Nanobody design against a GIY-YIG domain-containing protein

The target was a GIY-YIG domain-containing protein from the Patescibacteria group.

Target sequence: MPRILTWSSLQLLESSIIDNLPQEAGVYRLSYKSADGPYYVFYVGQADNIRERLTQHLNGINTNPCVTTYIKNLKCYFVYTLIAESNLRKDIERTNYDHFKPKCNVQMPAGNFIDINYN

Starting nanobody (VHH), numbered sequentially along the chain: QVQLVESGGGSAQPGGSLRLSCAVSGSISSIRVMGWFRQAPGKQRELVARIFRGDGSTNYADSVKGRFTISRDNGWNTVYLQSNSLKPEDSAVYYCNVVTIEPDRPDPYQYWGQGTQVTVSS

Computed backbone of the complex, before any changes:
């Protein structure tokens, strides 16, 4: 049985939405909408403060160039799950990386595979 | 790769209309966003309008809302800018812009047309 996580709804990556997020630790995914198909995850991450980290991505601060290019040039979205425990966040981040194979994660995240839900 | 050719520029009187077209060839399936930018002498290039392939939504600069309409053909081979109620401040070189995601590249890539002049007399 997978570990059941509470994922947010899909939300547009914009300041008005990010400014209302909790300042809590969690794991997130960044995506864009394909023309004929699903949303494609191009980056996965975790942070001690989800609001702060997503704001950084939106503004191109401490963000790798691949992620910045996506956000600058495409309509992007995010989901998150709040996870207070650091080791669990690392495991979820790694599991998201293995599952989605996001183009912008140049380094494999630390952490171990765990069986989780993705929605 | 894609190639872009703008057309439809020219002269208009205030209150007039022009329809700009941008013919797109090459890797059409890779296109994710099409749009129009403009640059007046001595000014920075600015966004005019974009249309997003994923959900069909559009984005307009405040200065053109209600006057300009971006559209495209069903095959995403041509993007249009219908420019109504033209003003002298709309005079600029208009550039077609296309954003692609290629199978063999990690990030989005931008292509630009050569530009087409729009001149609105005072």
């Amino acid at each position: 049985m997978p570990r059941i996580l509470t994922w947010s709804s899909l939300q547009l990556l914009e300041s008005s939405i990010i400014d209302n997020l909790p300042q809590e630790a969690g794991v997130y995914r960044l995506s864009y909408k394909s023309a004929d198909g699903p949303y494609y995850v191009f980056y996965v991450g975790q942070a001690d403060n989800i609001r702060e980290r997503l704001t950084q991505h939106l503004n191109g601060i401490n963000t790798n160039p691949c992620v910045t290019t996506y956000i600058k040039n495409l309509k992007c979205y995010f989901v998150y799950t709040l996870i207070a425990e650091s080791n669990l966040r690392k495991d979820i981040e790694r599991t998201n990386y293995d599952h989605f194979k996001p183009k912008c994660n140049v380094q494999m995240p630390a952490g171990n595979f765990i069986d989780i839900n993705y929605n | 790769q894609v190639q872009l050719v703008e057309s439809g520029g020219g002269s208009a009187q205030p209150g007039g209309s022009l329809r700009l077209s941008c013919a797109v060839s090459g890797s059409i399936s890779s296109i994710r966003v099409m749009g129009w930018f403009r640059q007046a002498p001595g000014k920075q290039r600015e966004l005019v309008a974009r249309i997003f392939r994923g959900d069909g939504s559009t984005n307009y600069a405040d200065s053109v809302k209600g006057r300009f309409t971006i559209s495209r053909d069903n095959g995403w081979n041509t993007v249009y800018l219908q420019s109504n109620s033209l003003k002298p401040e709309d005079s600029a070189v208009y550039y077609c812009n296309v954003v692609t995601i290629e199978p063999d590249r990690p990030d989005p890539y931008q292509y630009w047309g050569q530009g087409t002049q729009v001149t609105v007399s005072s």

All structures and effects on binding described here were computed, not measured, and may be mistaken.

Round 1. The mutation R50N, in the nanobody's CDR2, had a negative predicted effect relative to the starting design. Arg50 had only grazed target Lys72 and Asn73, and the variant could not be placed reliably on the target. The shorter, neutral asparagine may have been unable to reach that part of the target's helix. The starting design remained the current lead.

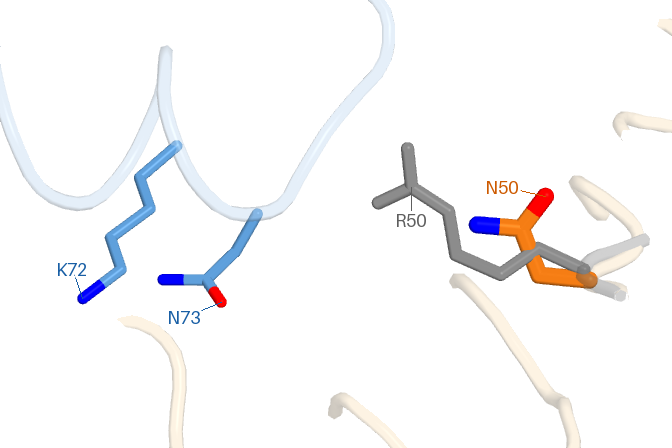
R50N beside target Lys72 and Asn73, with the variant overlaid on the earlier design's pose, the old side chain in gray, the new one in orange and target residues in blue. These views use one predicted model apiece and draw its polar contacts as dashes; the discussion ignores those that don't recur across predictions.

Round 2. With F52W in CDR2, the modelled interaction got weaker. Phe52 had rested against target Leu74 and Lys75, whereas the tryptophan variant had no dependable binding geometry. Both side chains are aromatic, so the larger ring system was perhaps too bulky for the space. Phe52 was kept.

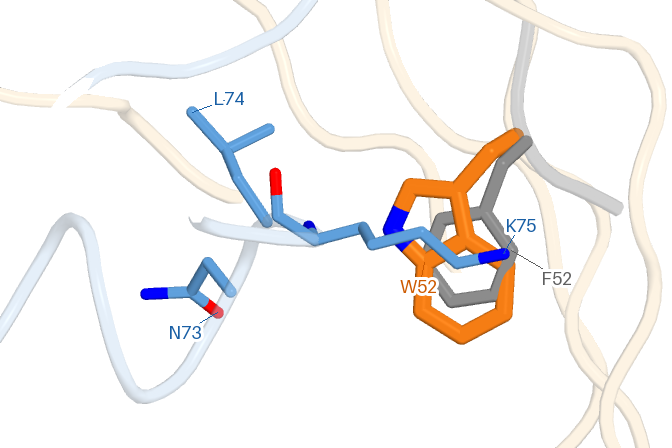
F52W with target Asn73, Leu74 and Lys75.

Round 3. V33S, in CDR1, weakened the modelled interaction and was dropped. Val33 had made only marginal contact with target Asn73 and Leu74, and the position of the serine variant was uncertain. Even a light nonpolar contact beside a leucine may be useful, and a small hydroxyl side chain would be a poor substitute.

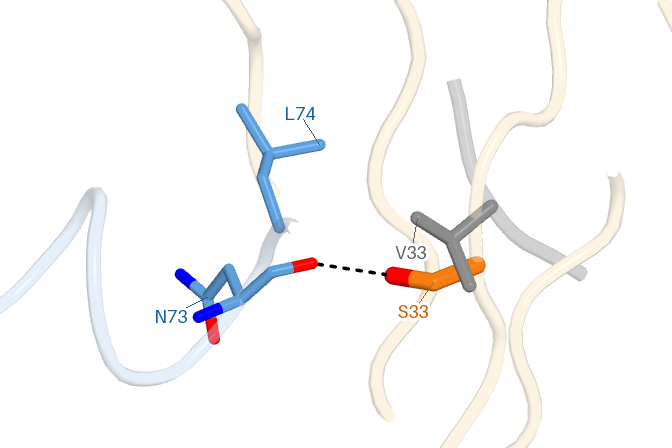
V33S with target Asn73 and Leu74.

Round 4. The predicted effect of G54R, in CDR2, was negative. Gly54 had lain just within reach of target Lys33, Ser34 and Ala35, and no trustworthy complex emerged with arginine there. Glycine permits close approaches and unusual backbone angles, either of which a long, charged side chain could have disturbed. The current lead was unchanged.

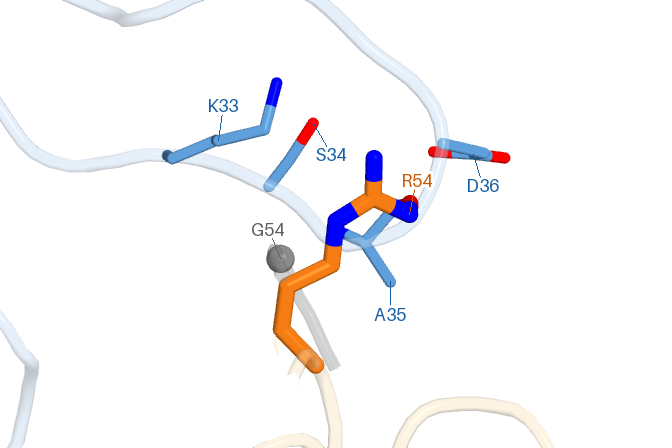
G54R near target Lys33, Ser34, Ala35 and Asp36.

Round 5. D107V, in CDR3, made the modelled interaction much stronger. Asp107 had leaned on target Cys66; valine kept that contact and also reached target Thr69, which the neighbouring binder residue Pro108 no longer touched. A compact nonpolar group probably suited this face of the helix better than a carboxylate, which is costly to shield from water. The D107V variant became the current lead.

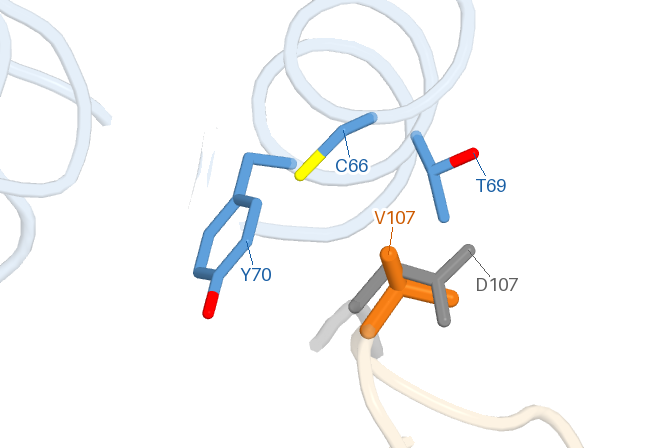
D107V with target Cys66, Thr69 and Tyr70.

Round 6. Adding G54N to CDR2 had a negative predicted effect. In the current lead, the backbone of Gly54 formed a hydrogen bond to target Lys33, but Asn54 bonded to target Tyr77 instead. Binder Asp55 and Pro108 gained packing against target Lys75 and Thr69, respectively, while binder Gln110 lost its packing against target Asn73. As with arginine, a side chain here may have spoiled the loop's close fit, and Gly54 stayed.

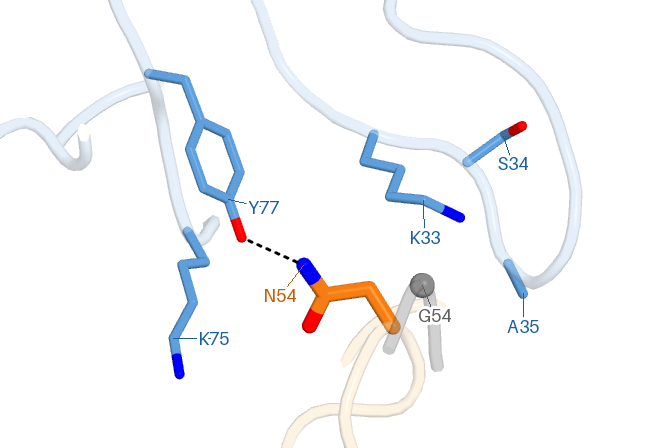
G54N among target Lys33, Ser34, Ala35, Lys75 and Tyr77.

Round 7. The modelled interaction became far weaker with F52P in CDR2. Phe52 lay against target Lys75 in the current lead, and the proline variant could not be positioned with confidence. Proline removes the aromatic surface and restricts the backbone, and either could have mattered. Together with the tryptophan result, this suggested that the phenyl ring, which was retained, had a suitable size and shape.

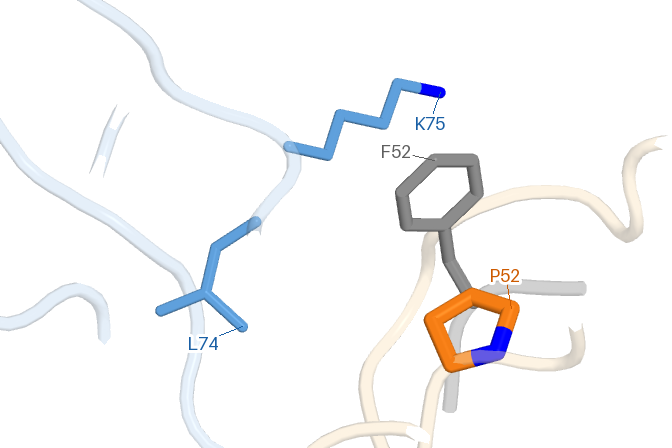
F52P with target Leu74 and Lys75.

Round 8. S57R, also in CDR2, had a strongly negative predicted effect and was discarded. Ser57 had made a hydrogen bond to target Lys75, and the variant's contacts could not be established. Arginine would put a bulky positive group beside that lysine, so crowding and charge repulsion were both plausible causes.

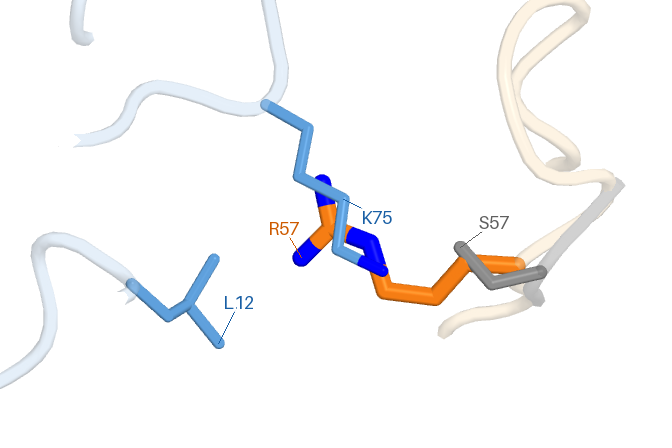
S57R overlaid on the earlier design's pose, with target Leu12 and Lys75.

Round 9. With P108R in CDR3, the modelled interaction weakened sharply. Pro108 had nestled against target Tyr70 and Leu74, but no reliable arrangement was found for the variant. A flexible, charged side chain was probably a poor match for the aromatic and aliphatic surface that the proline ring had covered. The current lead stood.

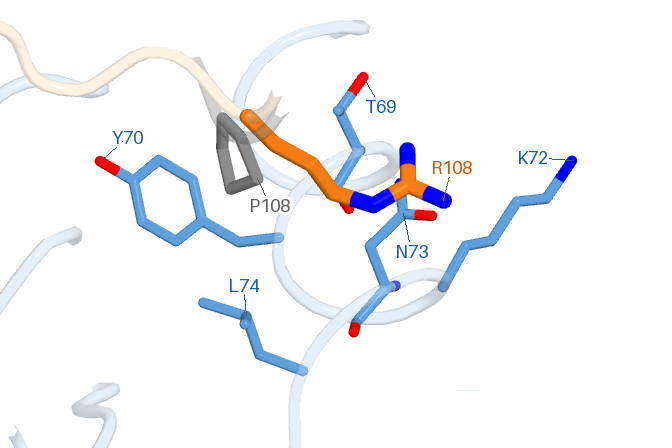
P108R overlaid on the earlier design's pose, with target Thr69, Tyr70, Lys72, Asn73 and Leu74.

Round 10. P108A placed a small side chain at the same CDR3 position, and the predicted effect was strongly negative. The variant's placement was too uncertain to show what replaced proline's contacts with target Tyr70 and Leu74. Alanine adds neither bulk nor charge, which pointed to the loss of the ring itself, as a contact surface or as a restraint on the loop. Pro108 was kept.

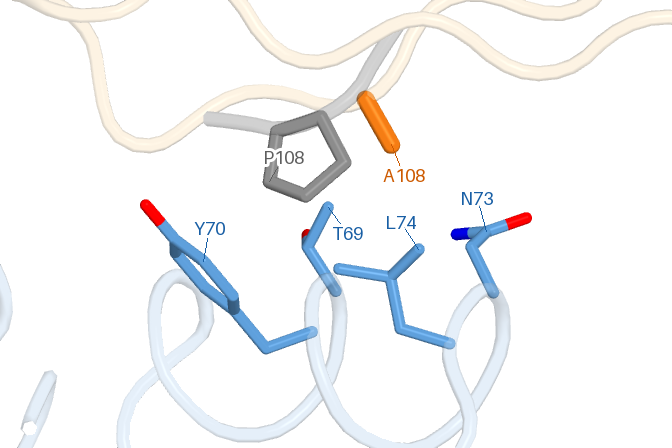
P108A with target Thr69, Tyr70, Asn73 and Leu74.

Round 11. R32N, in CDR1, had a large positive predicted effect. In the current lead, Arg32 only brushed target Ala35 and Leu74. Asn32 formed a hydrogen bond to the backbone of target Lys33 and settled against target Leu74, while binder Val107 gained contact with target Tyr70. The short amide seemed to fit where the long arginine did little, and removing a positive charge near target lysines may also have helped. R32N/D107V became the current lead.

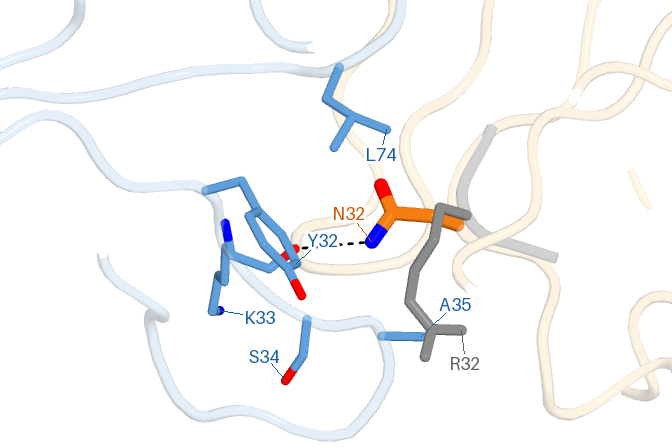
R32N with target Tyr32, Lys33, Ser34, Ala35 and Leu74.

Round 12. Q110H, in CDR3, left the modelled interaction essentially unchanged. Like glutamine, histidine both hydrogen-bonded to target Asn73 and lay against it, so either polar side chain appeared able to fill this role. Elsewhere, binder Val33 lost contact with target Leu74, and binder Val99 with target Asn73. The mutation was not carried forward.

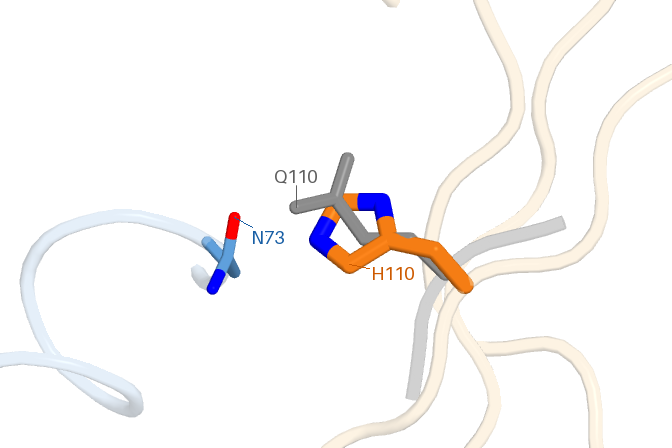
Q110H beside target Asn73.

Round 13. For P108Q in CDR3, the predicted effect was large and negative. Proline's contacts with target Tyr70 and Leu74 gave way to a complex too uncertain to interpret. A neutral polar residue had now fared much like the charged and small ones, supporting the inference that proline's particular shape mattered. The current lead did not change.

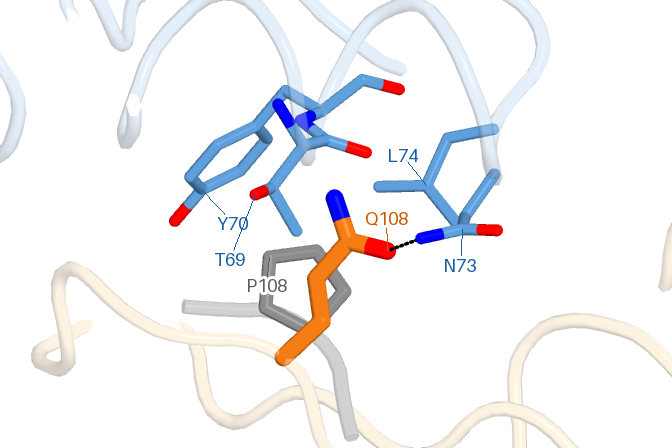
P108Q with target Thr69, Tyr70, Asn73 and Leu74.

Round 14. V107I, in CDR3, made the modelled interaction weaker. Val107 had spanned target Cys66, Thr69 and Tyr70, whereas isoleucine touched only Cys66. Both residues are branched and nonpolar, so hydrophobicity alone did not seem sufficient; the extra carbon may have kept the side chain from seating against the helix. Valine was retained.

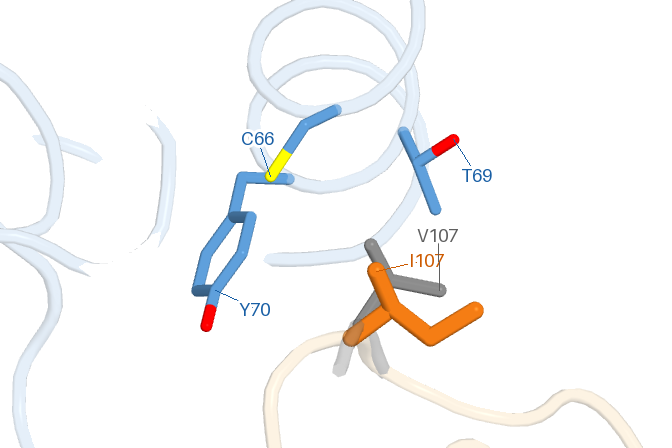
V107I with target Cys66, Thr69 and Tyr70.

Round 15. After V33I in CDR1, the modelled interaction was much weaker, and the mutation was set aside. Isoleucine kept valine's contact with target Leu74, but binder Arg50 lost a hydrogen bond to the backbone of target Lys72. Binder Arg53 gained a salt bridge to target Asp36, and the backbone of binder Pro106 a hydrogen bond to target Tyr70. The added bulk may have shifted the interface, though these contacts did not explain the size of the loss.

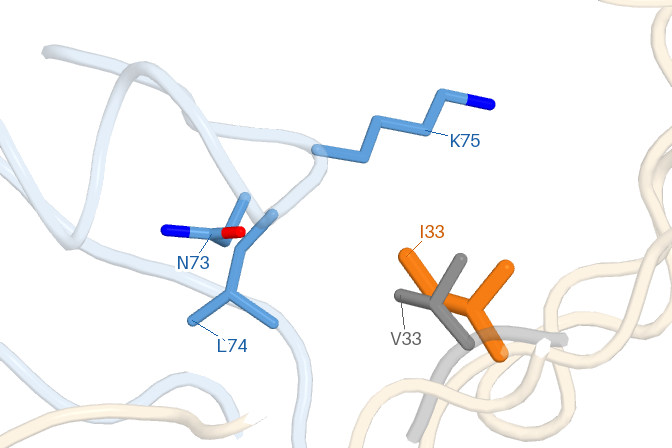
V33I with target Asn73, Leu74 and Lys75.

Round 16. V107D restored the starting residue in CDR3, with a negative predicted effect. Aspartate exchanged valine's contacts with target Cys66, Thr69 and Tyr70 for a salt bridge to target Lys103. Binder Arg53 also paired with target Asp36, and binder Ile101 and Pro103 met target Tyr70 and Tyr40, respectively. These gains apparently did not make up for valine's fit against the helix, in line with round 5, and Val107 stayed.

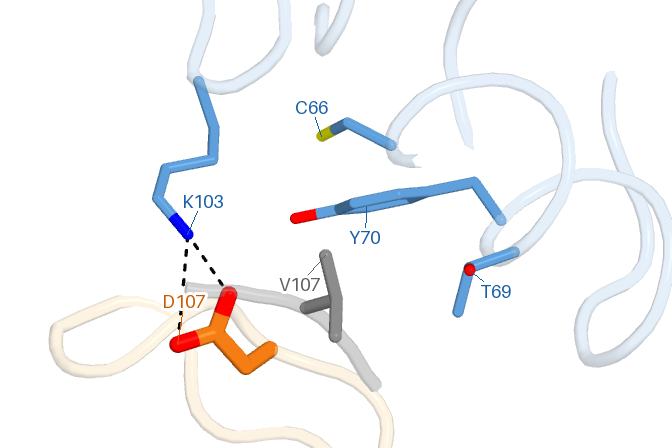
V107D with target Cys66, Thr69, Tyr70 and Lys103.

Round 17. V99Q, in CDR3, greatly weakened the modelled interaction. Val99 had sat against target Asn73, and the glutamine variant yielded no convincing binding mode. Although an amide could in principle hydrogen-bond to asparagine, there may have been room here for only a short side chain. The current lead was kept.

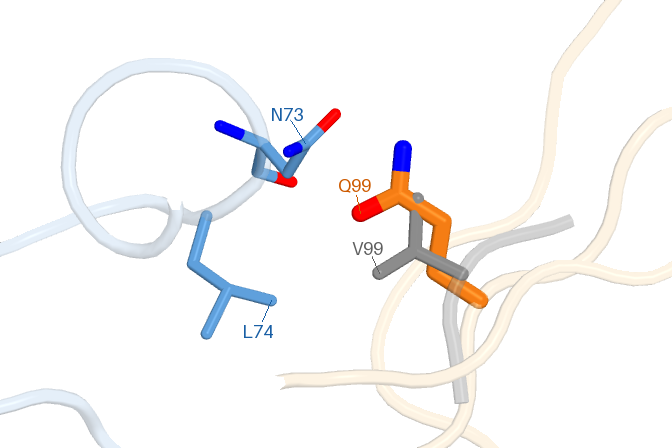
V99Q with target Asn73 and Leu74.

Round 18. The predicted effect of P108V, in CDR3, was strongly negative. Valine touched target Thr69, Tyr70 and Asn73 but lacked proline's contact with target Leu74, and binder Val107 came away from target Cys66, Thr69 and Tyr70. New contacts from binder Arg53, Ile101 and Pro103 to target Asp36, Tyr70 and Tyr40, respectively, did not compensate. This suggested that proline also held its neighbour in place, which would fit every substitution tried here. The mutation was dropped.

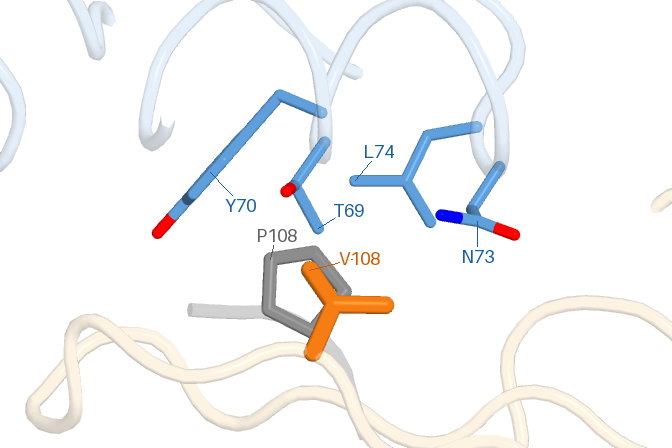
P108V with target Thr69, Tyr70, Asn73 and Leu74.

The best design overall was R32N/D107V, which had a confidently predicted interface and a much stronger modelled interaction than the starting nanobody.

Final sequence: QVQLVESGGGSAQPGGSLRLSCAVSGSISSINVMGWFRQAPGKQRELVARIFRGDGSTNYADSVKGRFTISRDNGWNTVYLQSNSLKPEDSAVYYCNVVTIEPDRPVPYQYWGQGTQVTVSS

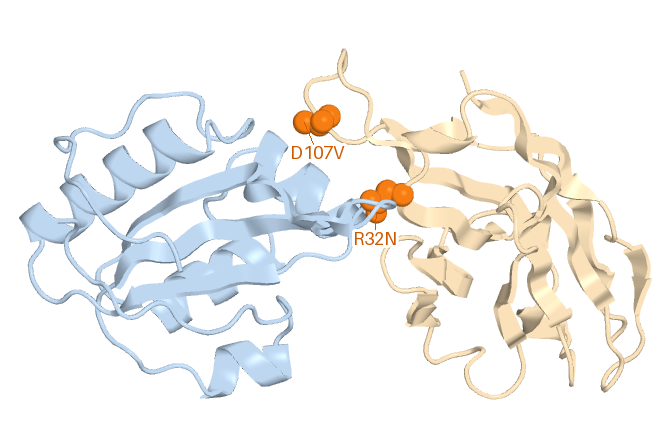
The whole final complex, with the target in pale blue, the nanobody in pale orange and the side chains changed by R32N/D107V as orange spheres.

Against this target, the predictions favored compact, closely fitting side chains over the helical surface from Cys66 to Asn73 and the adjoining Leu74. In the binder's CDR3, this meant valine at 107, proline at 108 and valine at 99. Binder Ile101, never varied, covered target Tyr32 and Leu74, while position 110 accepted glutamine or histidine as a hydrogen-bond partner for target Asn73.

In CDR1, the predictions favored asparagine at 32, reaching the backbone of target Lys33, and valine at 33 against target Leu74. CDR2 surrounded target Lys75 with the ring of Phe52, a hydrogen bond from Ser57 and a salt bridge from the unvaried Asp55. Binder Gly54 and Arg50 added hydrogen bonds to target Lys33 and the backbone of target Lys72, respectively.

The predictions disfavored extra bulk at binder positions 33, 52, 54, 57, 99 and 107, even a single carbon at 33 or 107. They also went against the smaller replacements tried at 33, 50 and 52, a negative charge at 107 and every tested substitute for Pro108. Additional salt bridges did not rescue variants that disturbed the fit along the target's helix.